# A minibinder against ribosome maturation factor RimM

This site on RimM, a ribosome maturation factor from Alphaproteobacteria, poses a mixed chemical problem. Aromatic and aliphatic side chains lie among loops rich in aspartate and glutamate, so a binder has to cover greasy surface without stranding polar groups away from water. The starting design, a 72-residue minibinder, met it with an extended N-terminal loop and a helical body. All structures and outcomes here were computed from predictions of the interface, and none was measured.

Target sequence: MANKLITIAQIKGAHGVRGEARIRSYTADPVACFSYGPFLDEAGKPVLTPVKWRPVKDGFVVTFRENLQREAVAALRGTKLYAPREALPATDEDEFYITDLLGLDAVSPEGEHLGKIASVQNFGAGDLLEIDTSSGRIFVAFTRDAVPDISLNDRKVTVILPEDDGEDGAEEKG

Starting binder sequence: QELLLQRVRRGPPMSPAFQRAANAILMAFRDGTSRAELVARPEFRRHYKRASPEEKRMVDRMLEGLEKGIRQ

Structure prediction before any mutation:
């Protein structure tokens, strides 16, 4: 189902008296928010179509096709603007949008349900998945060894958990 | 919100020393072991010693999280 929506921008208020709006972009490259078609509301309905924009501090000043009066734009302050998830560029087999990883079911290689992905954390040398399990939250390195399989279609990620006892004492040389 | 549109890539394998240090920190986070208690353990010090300089930096950041009790 193509019903997943991602917040890509927010109206910060009216700009001037000619129906322009100040917009903050949430995309990693700020101008990319204008590349996904008309802005949608939270129900997925097209509501505003940007036709012209210029960068300003912390965002853009935007003109919409809808030709709104200043008062109508001012009333939209705080409105979040959405795009369909499927409009985002495709990624290769090792690259994932964080929004796609959050909430996936973490399973063991044997198929046991372990929990859900709660966050992605980075400590400077690599990303870690935080998994919310019945026994608490755990971290797993985001590597092919620890996370060998990711299926967005099945909403599952296969995770090999680290050993948590002293059972691996044979590897203690060094 | 901006983090959700960011992309992450599966990285290279972790060294065994890093894996064991990270696991020990995760176990300490779960069972309430303090940072001071954890780093005093000989097995943790052994794993930390064997980790690369970059891996040590990453472990240090995880230890800071444990000390502060941060759950993000």
């Amino acid at each position: 189902m193509a019903n997943k929506l991602i917040t890509i921008a927010q109206i910060k208020g009216a700009h001037g008296v000619r129906g322009e709006a100040r917009i903050r972009s949430y995309t990693a490259d700020p101008v990319a928010c204008f590349s996904y078609g008309p802005f949608l509301d939270e129900a997925g309905k097209p509501v505003l179509t940007p036709v012209k924009w210029r960068p300003v501090k912390d965002g853009f000043v935007v003109t919409f096709r809808e030709n709104l009066q200043r008062e109508a734009v001012a009333a939209l302050r705080g409105t979040k603007l959405y795009a369909p998830r499927e409009a985002l560029p495709a990624t290769d087999e090792d690259e994932f949008y964080i929004t796609d990883l959050l909430g996936l079911d973490a399973v063991s290689p044997e198929g046991e349900h372990l929990g859900k992905i709660a966050s992605v954390q980075n400590f400077g040398a690599g990303d870690l998945l935080e998994i919310d399990t019945s026994s608490g939250r755990i971290f797993v390195a985001f590597t092919r060894d620890a996370v060998p399989d990711i299926s967005l279609n099945d909403r599952k990620v296969t995770v090999i958990l680290p050993e948590d006892d002293g059972e691996d004492g044979a590897e203690e040389k060094g | 919100q901006e983090l959700l549109l960011q992309r992450v890539r599966r990285g290279p394998p972790m060294s065994p020393a890093f894996q064991r240090a990270a696991n020990a920190i995760l176990m300490a986070f779960r069972d309430g072991t303090s940072r001071a208690e954890l780093v005093a353990r000989p097995e943790f010090r052994r794993h930390y010693k064997r980790a690369s300089p970059e891996e040590k930096r990453m472990v240090d950041r995880m230890l800071e999280g444990l000390e502060k009790g941060i759950r993000q």

## The N-terminal loop

The first round tried L3P, at a binder leucine that only grazed the target's I98. It scored level with the start and was not kept. Proline grazed I98 too, suggesting that little depended on this side chain, and a salt bridge from binder E2 to target R24 disappeared at no evident cost.

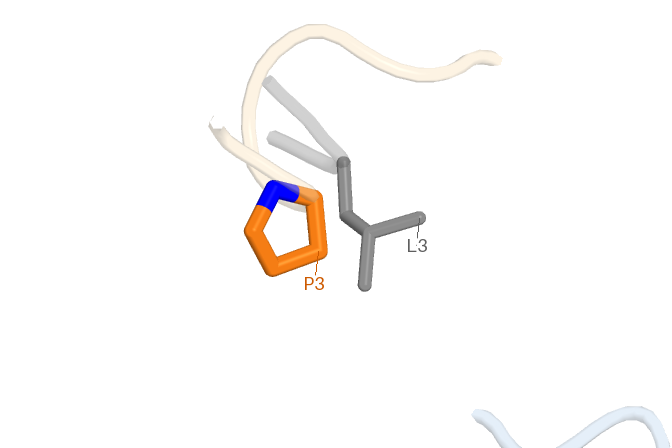
L3P, with the old side chain gray and the new one orange; target residues, blue in close-ups, are too distant to be drawn here. Here and below, any dashes link polar atoms that lie close in one sampled model; only those that persist from model to model count as bonds in the text.

Next, L5D put an acid in place of a loop leucine that lay against the target's I6 and T27. The variant scored above the start and became the best design so far. The aspartate touched target T27, L88 and Y97 and hydrogen-bonded to the backbone of A28. A carboxylate can accept a bond from a backbone amide, as leucine cannot, which probably explains the gain.

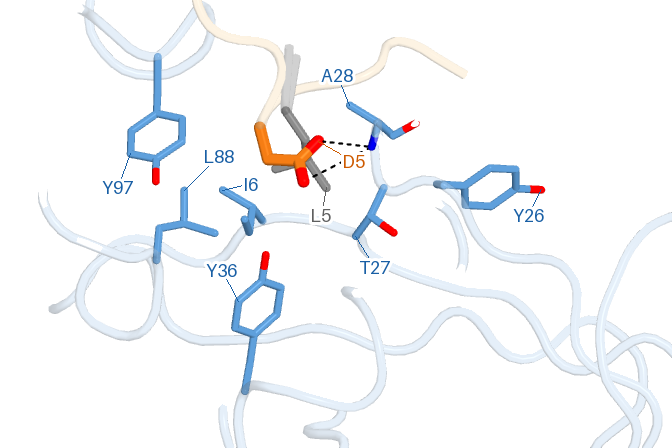
L5D among target residues I6, T27, A28, L88 and Y97.

Further along the loop, R10L replaced an arginine that ran past target F142, T143 and I150 to bond with the backbone of V147 and P148, close to the positive charge of R144. The result was a tie with the best design so far, and arginine stayed. Leucine gave up those bonds but met target F96 and paired its backbone with D94. Along with relief from charge repulsion, that may have made an even trade.

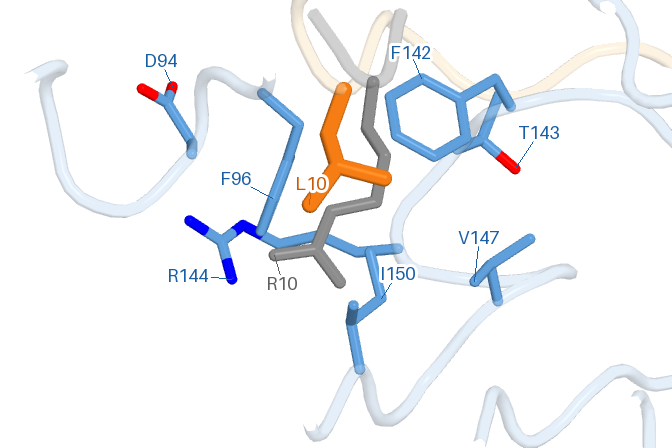
R10L with target residues D94, F96, F142, R144 and V147.

In round 4, V8E changed a loop valine that nestled against target I98, D127 and F142 while its backbone bonded to F96. This scored far below the best design so far, and the binder could no longer be placed reliably on the target. Most likely a carboxylate was too costly to bury among hydrophobic residues and beside the acidic D127.

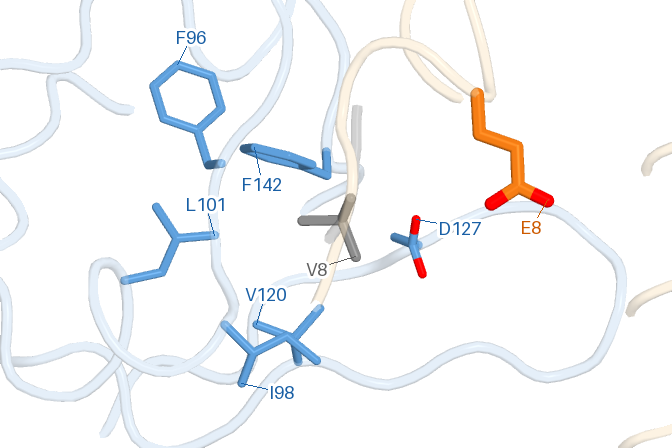
V8E laid onto the earlier design's pose, with target F96, I98, V120, D127 and F142.

## Helix 1 and the start of the loop

M27F exchanged a helix 1 methionine that rested on the target's F139. It scored about the same as the best design so far and was set aside. The ring leaned on target R137 instead, apparently swapping one contact for another of similar worth.

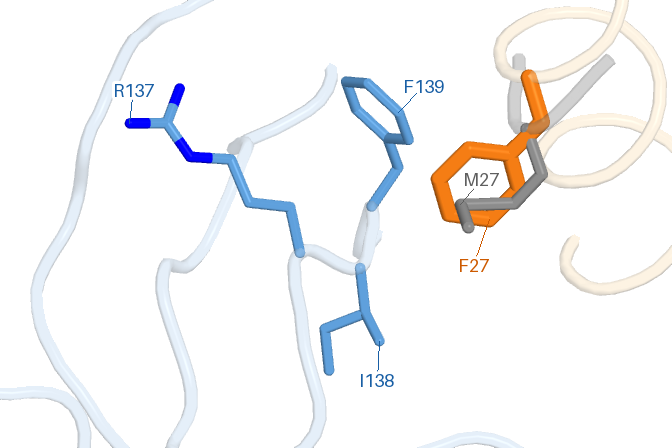
M27F beside target R137, I138 and F139.

Back in the loop, L4G removed a side chain that touched target I6 and T99, at a residue whose backbone also bonded to T99. The score hardly moved, and leucine was retained. Glycine kept only glancing contacts, but binder E2 picked up target T7 and Y26, which may have compensated.

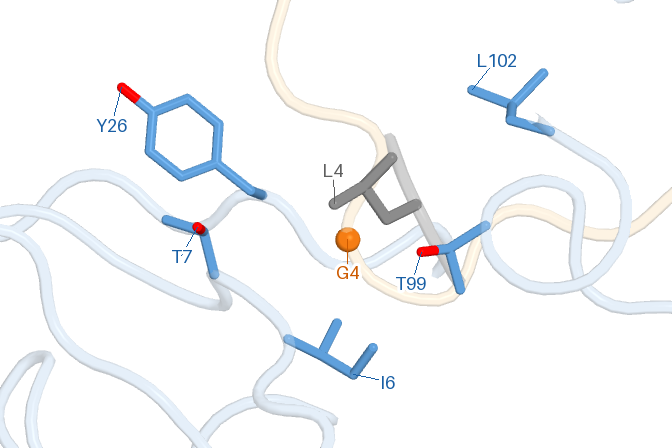
L4G with target I6, T7, Y26 and T99.

## The helices around the target's F123

Round 7 introduced G65N in helix 4, where glycine had made no consistent contact with the target. It scored far above the best design so far and was carried forward with L5D. The asparagine lay against target F123 and hydrogen-bonded to its backbone. A short amide seems well suited to this gap, reaching the main chain of the target's loop without adding charge.

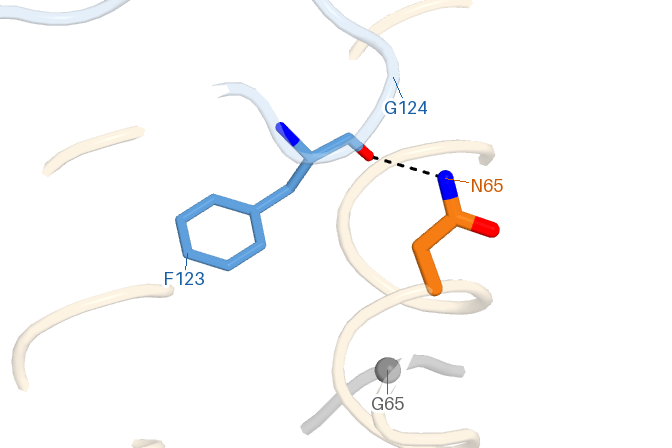
G65N next to target F123 and G124.

On helix 1, L26G stripped away a leucine that contacted target F123 and F139. The glycine variant scored above the best design so far and took its place. Glycine itself scarcely reached either ring, but binder A22 now met target L128, and binder G11 gained a backbone bond to R144. The leucine may have been crowding the interface, so that removing it let the binder settle.

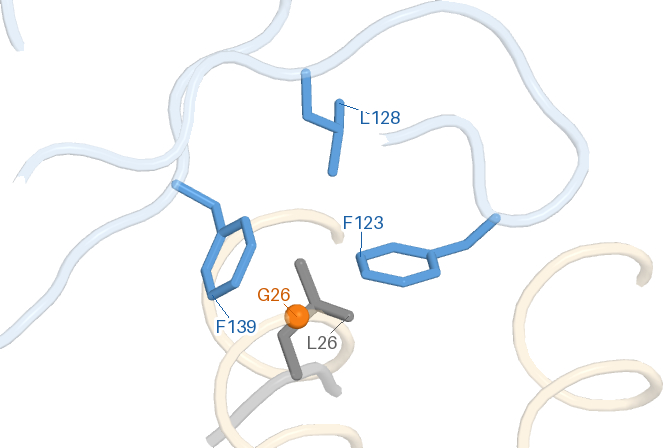
L26G among target F123, L128 and F139.

## Where the loop and helix 1 meet the target

G11K added a long, positive side chain to the loop glycine whose backbone bonded to target F142 and R144. It scored on a par with the best design so far and was not adopted. Lysine preserved those bonds, which suggests that this position worked through its main chain.

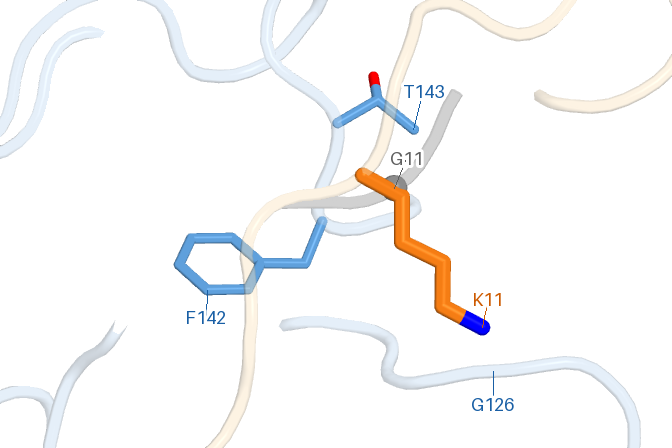
G11K near target G126, F142 and T143.

Round 10 combined L3Y and R10F in the loop with A22F and R30Y in helix 1. Binder L3 had touched target Y26, and A22 had touched L128. Binder R10 had a salt bridge to D94 besides its bonds to V147 and P148, while R30 had one to E130 and lay on F139. Together the mutations scored below the best design so far and were dropped. The rings found plenty of surface, with binder F22 spreading over target A125 to L128, but the arginines' polar bonds were gone. Those losses or crowding under the helix could be responsible, though no single mutation can be blamed.

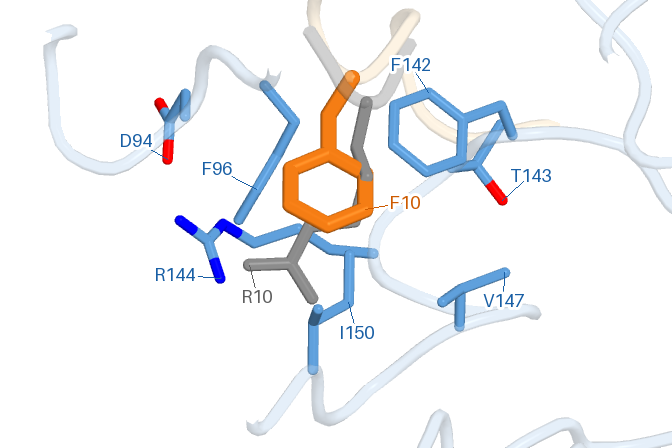
R10F with target D94, F96, F142, R144 and I150.

G11E then put an acid at the glycine whose main chain paired with target F142 and R144. With a score comparable to the best design so far, it was left behind. The backbone bonds survived again, and tolerance of either charge implies that this side chain mostly faced water.

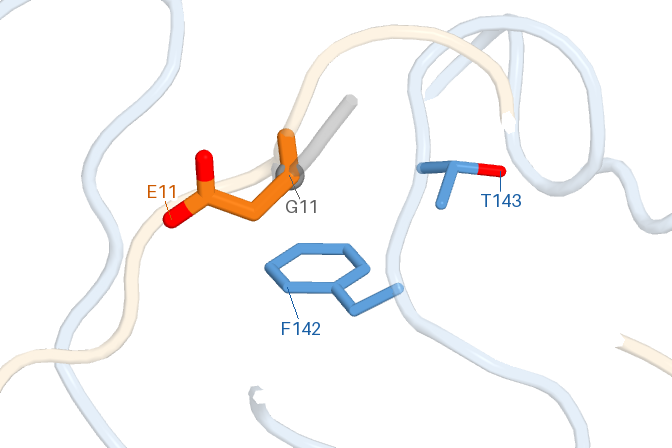
G11E beside target F142 and T143.

Round 12 joined L3Y to the helix 1 mutations R20K, G26A and R30V. Beforehand, binder L3 touched target Y26, R20 engaged P162, E163 and D164, G26 skimmed F123 and F139, and R30 paired with E130. The combination scored neither above nor below the best design so far, which stood. The salt bridges to target D164 and E130 vanished, while tyrosine extended to T27 and A28 and alanine fitted against F123 and F139. Added packing may have offset the lost charge pairs.

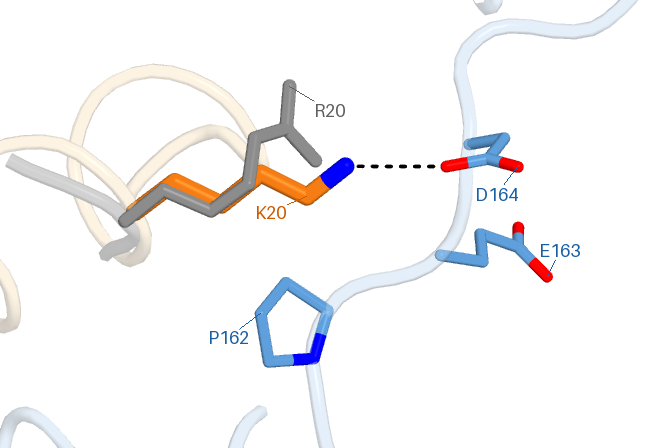
R20K with target P162, E163 and D164.

R10L was tried again in the newer background, where the binder's arginine formed a salt bridge with target D94 and bonded to V147 and P148. It scored even with the best design so far, so arginine remained. As before, leucine contacted target F96 and F142 and made a backbone bond to D94. This part of the target seems to accept nonpolar contact in place of arginine's polar reach.

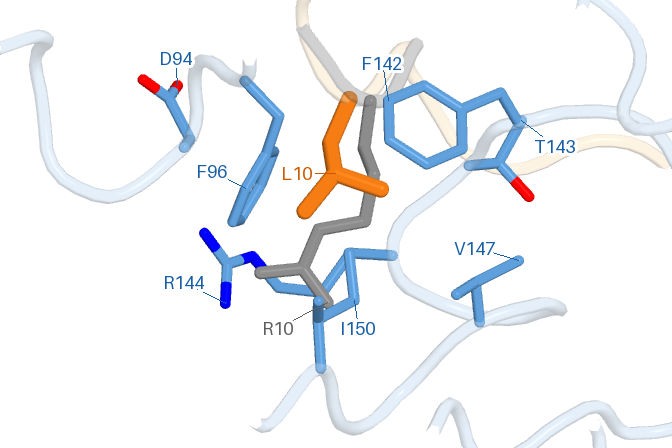
R10L among target D94, F96, F142, T143 and R144.

Round 14 brought Q6E in the loop together with R20K, A22G and G26K in helix 1. Binder Q6 had touched target I98 and bonded to its backbone, R20 had paired with D164, A22 had met L128, and G26 had sat at the edge of F123 and F139. The set scored far below the best design so far and was discarded. Glutamate kept the I98 contacts, but the binder shifted, and none of the mutated helix positions held a lasting contact. Lysine may have been hard to fit at position 26, or another glycine may have loosened the helix; the round could not separate these effects.

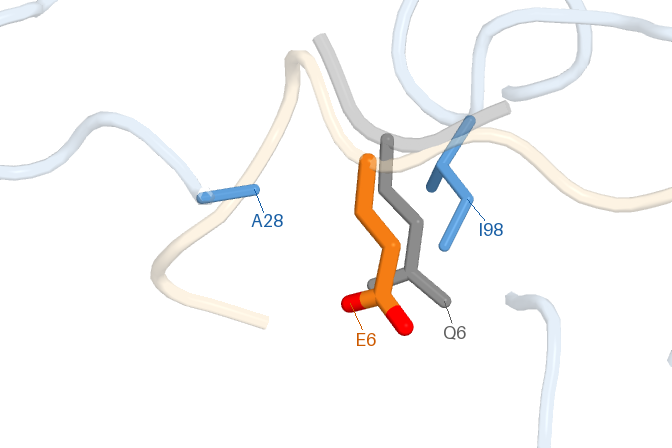
Q6E with target A28 and I98.

G26Y, made alone, placed a ring where helix 1 had only brushed target F123 and F139. Its score fell far below that of the best design so far, and glycine stayed. Tyrosine reached both rings and hydrogen-bonded to target E130, yet binder Q19, A22 and R30 lost interactions with A141, L128 and F139, respectively. As with leucine, bulk here probably wedged the neighbouring residues away from their partners.

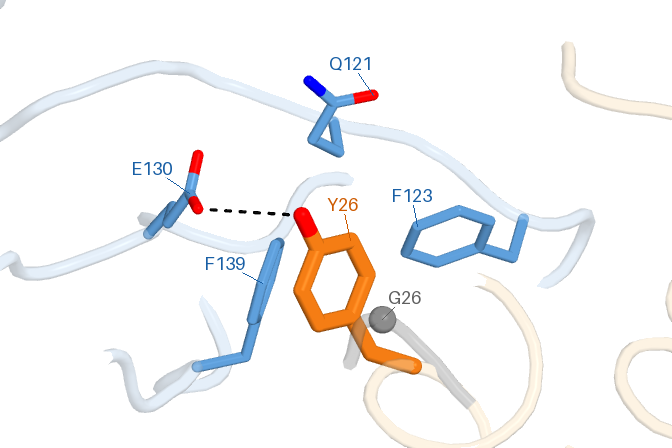
G26Y among target Q121, F123, E130 and F139.

## Around the target's acidic loops

Round 16 made E2R, L3P and M14R in the loop and N23A in helix 1. Binder E2 had hovered near target I98 and V120, L3 had touched Y26, M14 had grazed T143 and D145, and N23 had bonded to the backbone of F139. This variant scored above the best design so far, and all four mutations were kept. Binder R2 formed a salt bridge with target D127, P3 lay on T27 and A28, the backbone of R14 bonded to D145, and A23 rested on F139. Extra positive charge plausibly suited the acidic surface, but the credit belongs to the group, and L3P alone had earlier been neutral.

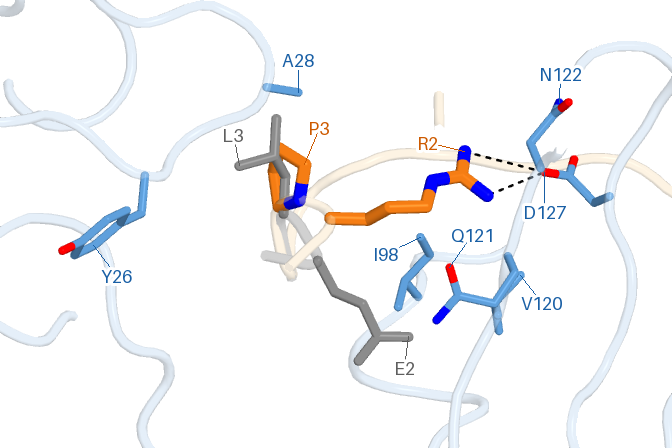
E2R and L3P with target Y26, A28, I98 and D127.

Round 17 combined V8Y and R9H in the loop, G26M in helix 1 and H47R in helix 3. Binder V8 had sat against target F96, I98 and F142, R9 had formed salt bridges with D92 and E95, G26 had scarcely met F123 and F139, and H47 had bonded to D165. The variant scored below the best design so far and was not taken up. Tyrosine bonded to the backbone of target V120, methionine spread across F123, L128 and F139, and arginine paired with D165. However, the salt bridges from binder positions 9 and 2 were lost. That loss, or bulk at positions 8 and 26, may have outweighed the new contacts.

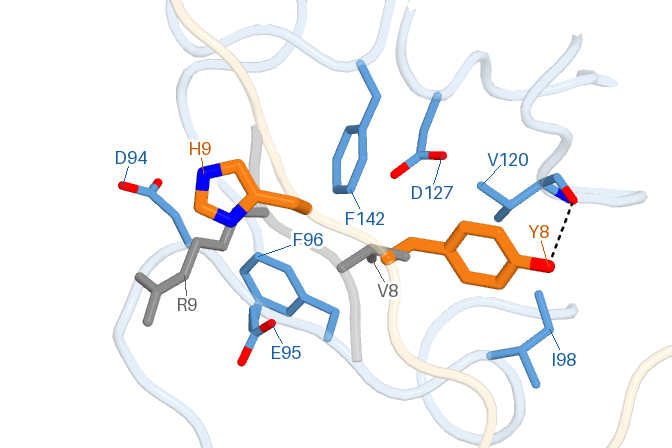
V8Y and R9H with target D94, E95, F96, I98, V120 and D127.

## The whole interface

The best design overall came from round 16 and scored far above the start. It carried E2R, L3P, L5D, M14R, N23A, L26G and G65N, and its interface was predicted with confidence.

Final binder sequence: QRPLDQRVRRGPPRSPAFQRAAAAIGMAFRDGTSRAELVARPEFRRHYKRASPEEKRMVDRMLENLEKGIRQ

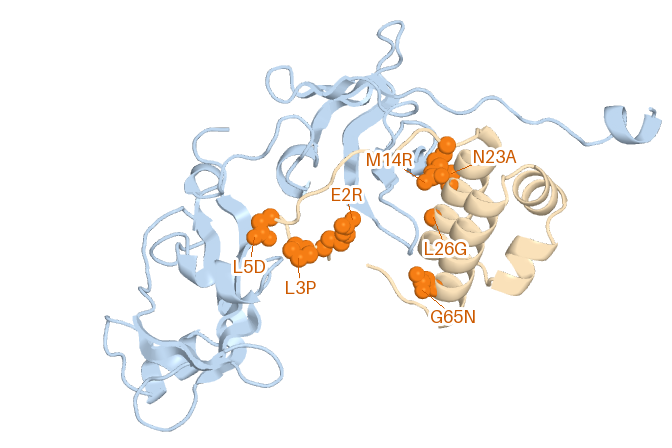
The final complex, with the target pale blue, the binder pale orange and side chains that differ from the start as orange spheres.

The predictions favor an extended binder loop whose backbone, at positions 4, 6, 8 and 11, pairs with target T99, I98, F96, F142 and R144. Along it they prefer a compact hydrophobic residue such as valine at position 8 and an aspartate at 5 to meet the backbone of target A28. Binder positions 3, 4 and 11 were tolerant, and 10 accepted arginine or leucine.

On the helices, they favor asparagine at binder position 65, bonded to target F123, and very little side chain at 26: glycine, or perhaps alanine. Arginines facing the target's acids, as at binder positions 2 and 9, also appear useful, although that evidence came only from grouped mutations. The main things to avoid are an acid at position 8 and bulk at 26, where a large residue can make attractive contacts of its own and still leave the predicted interface poorer.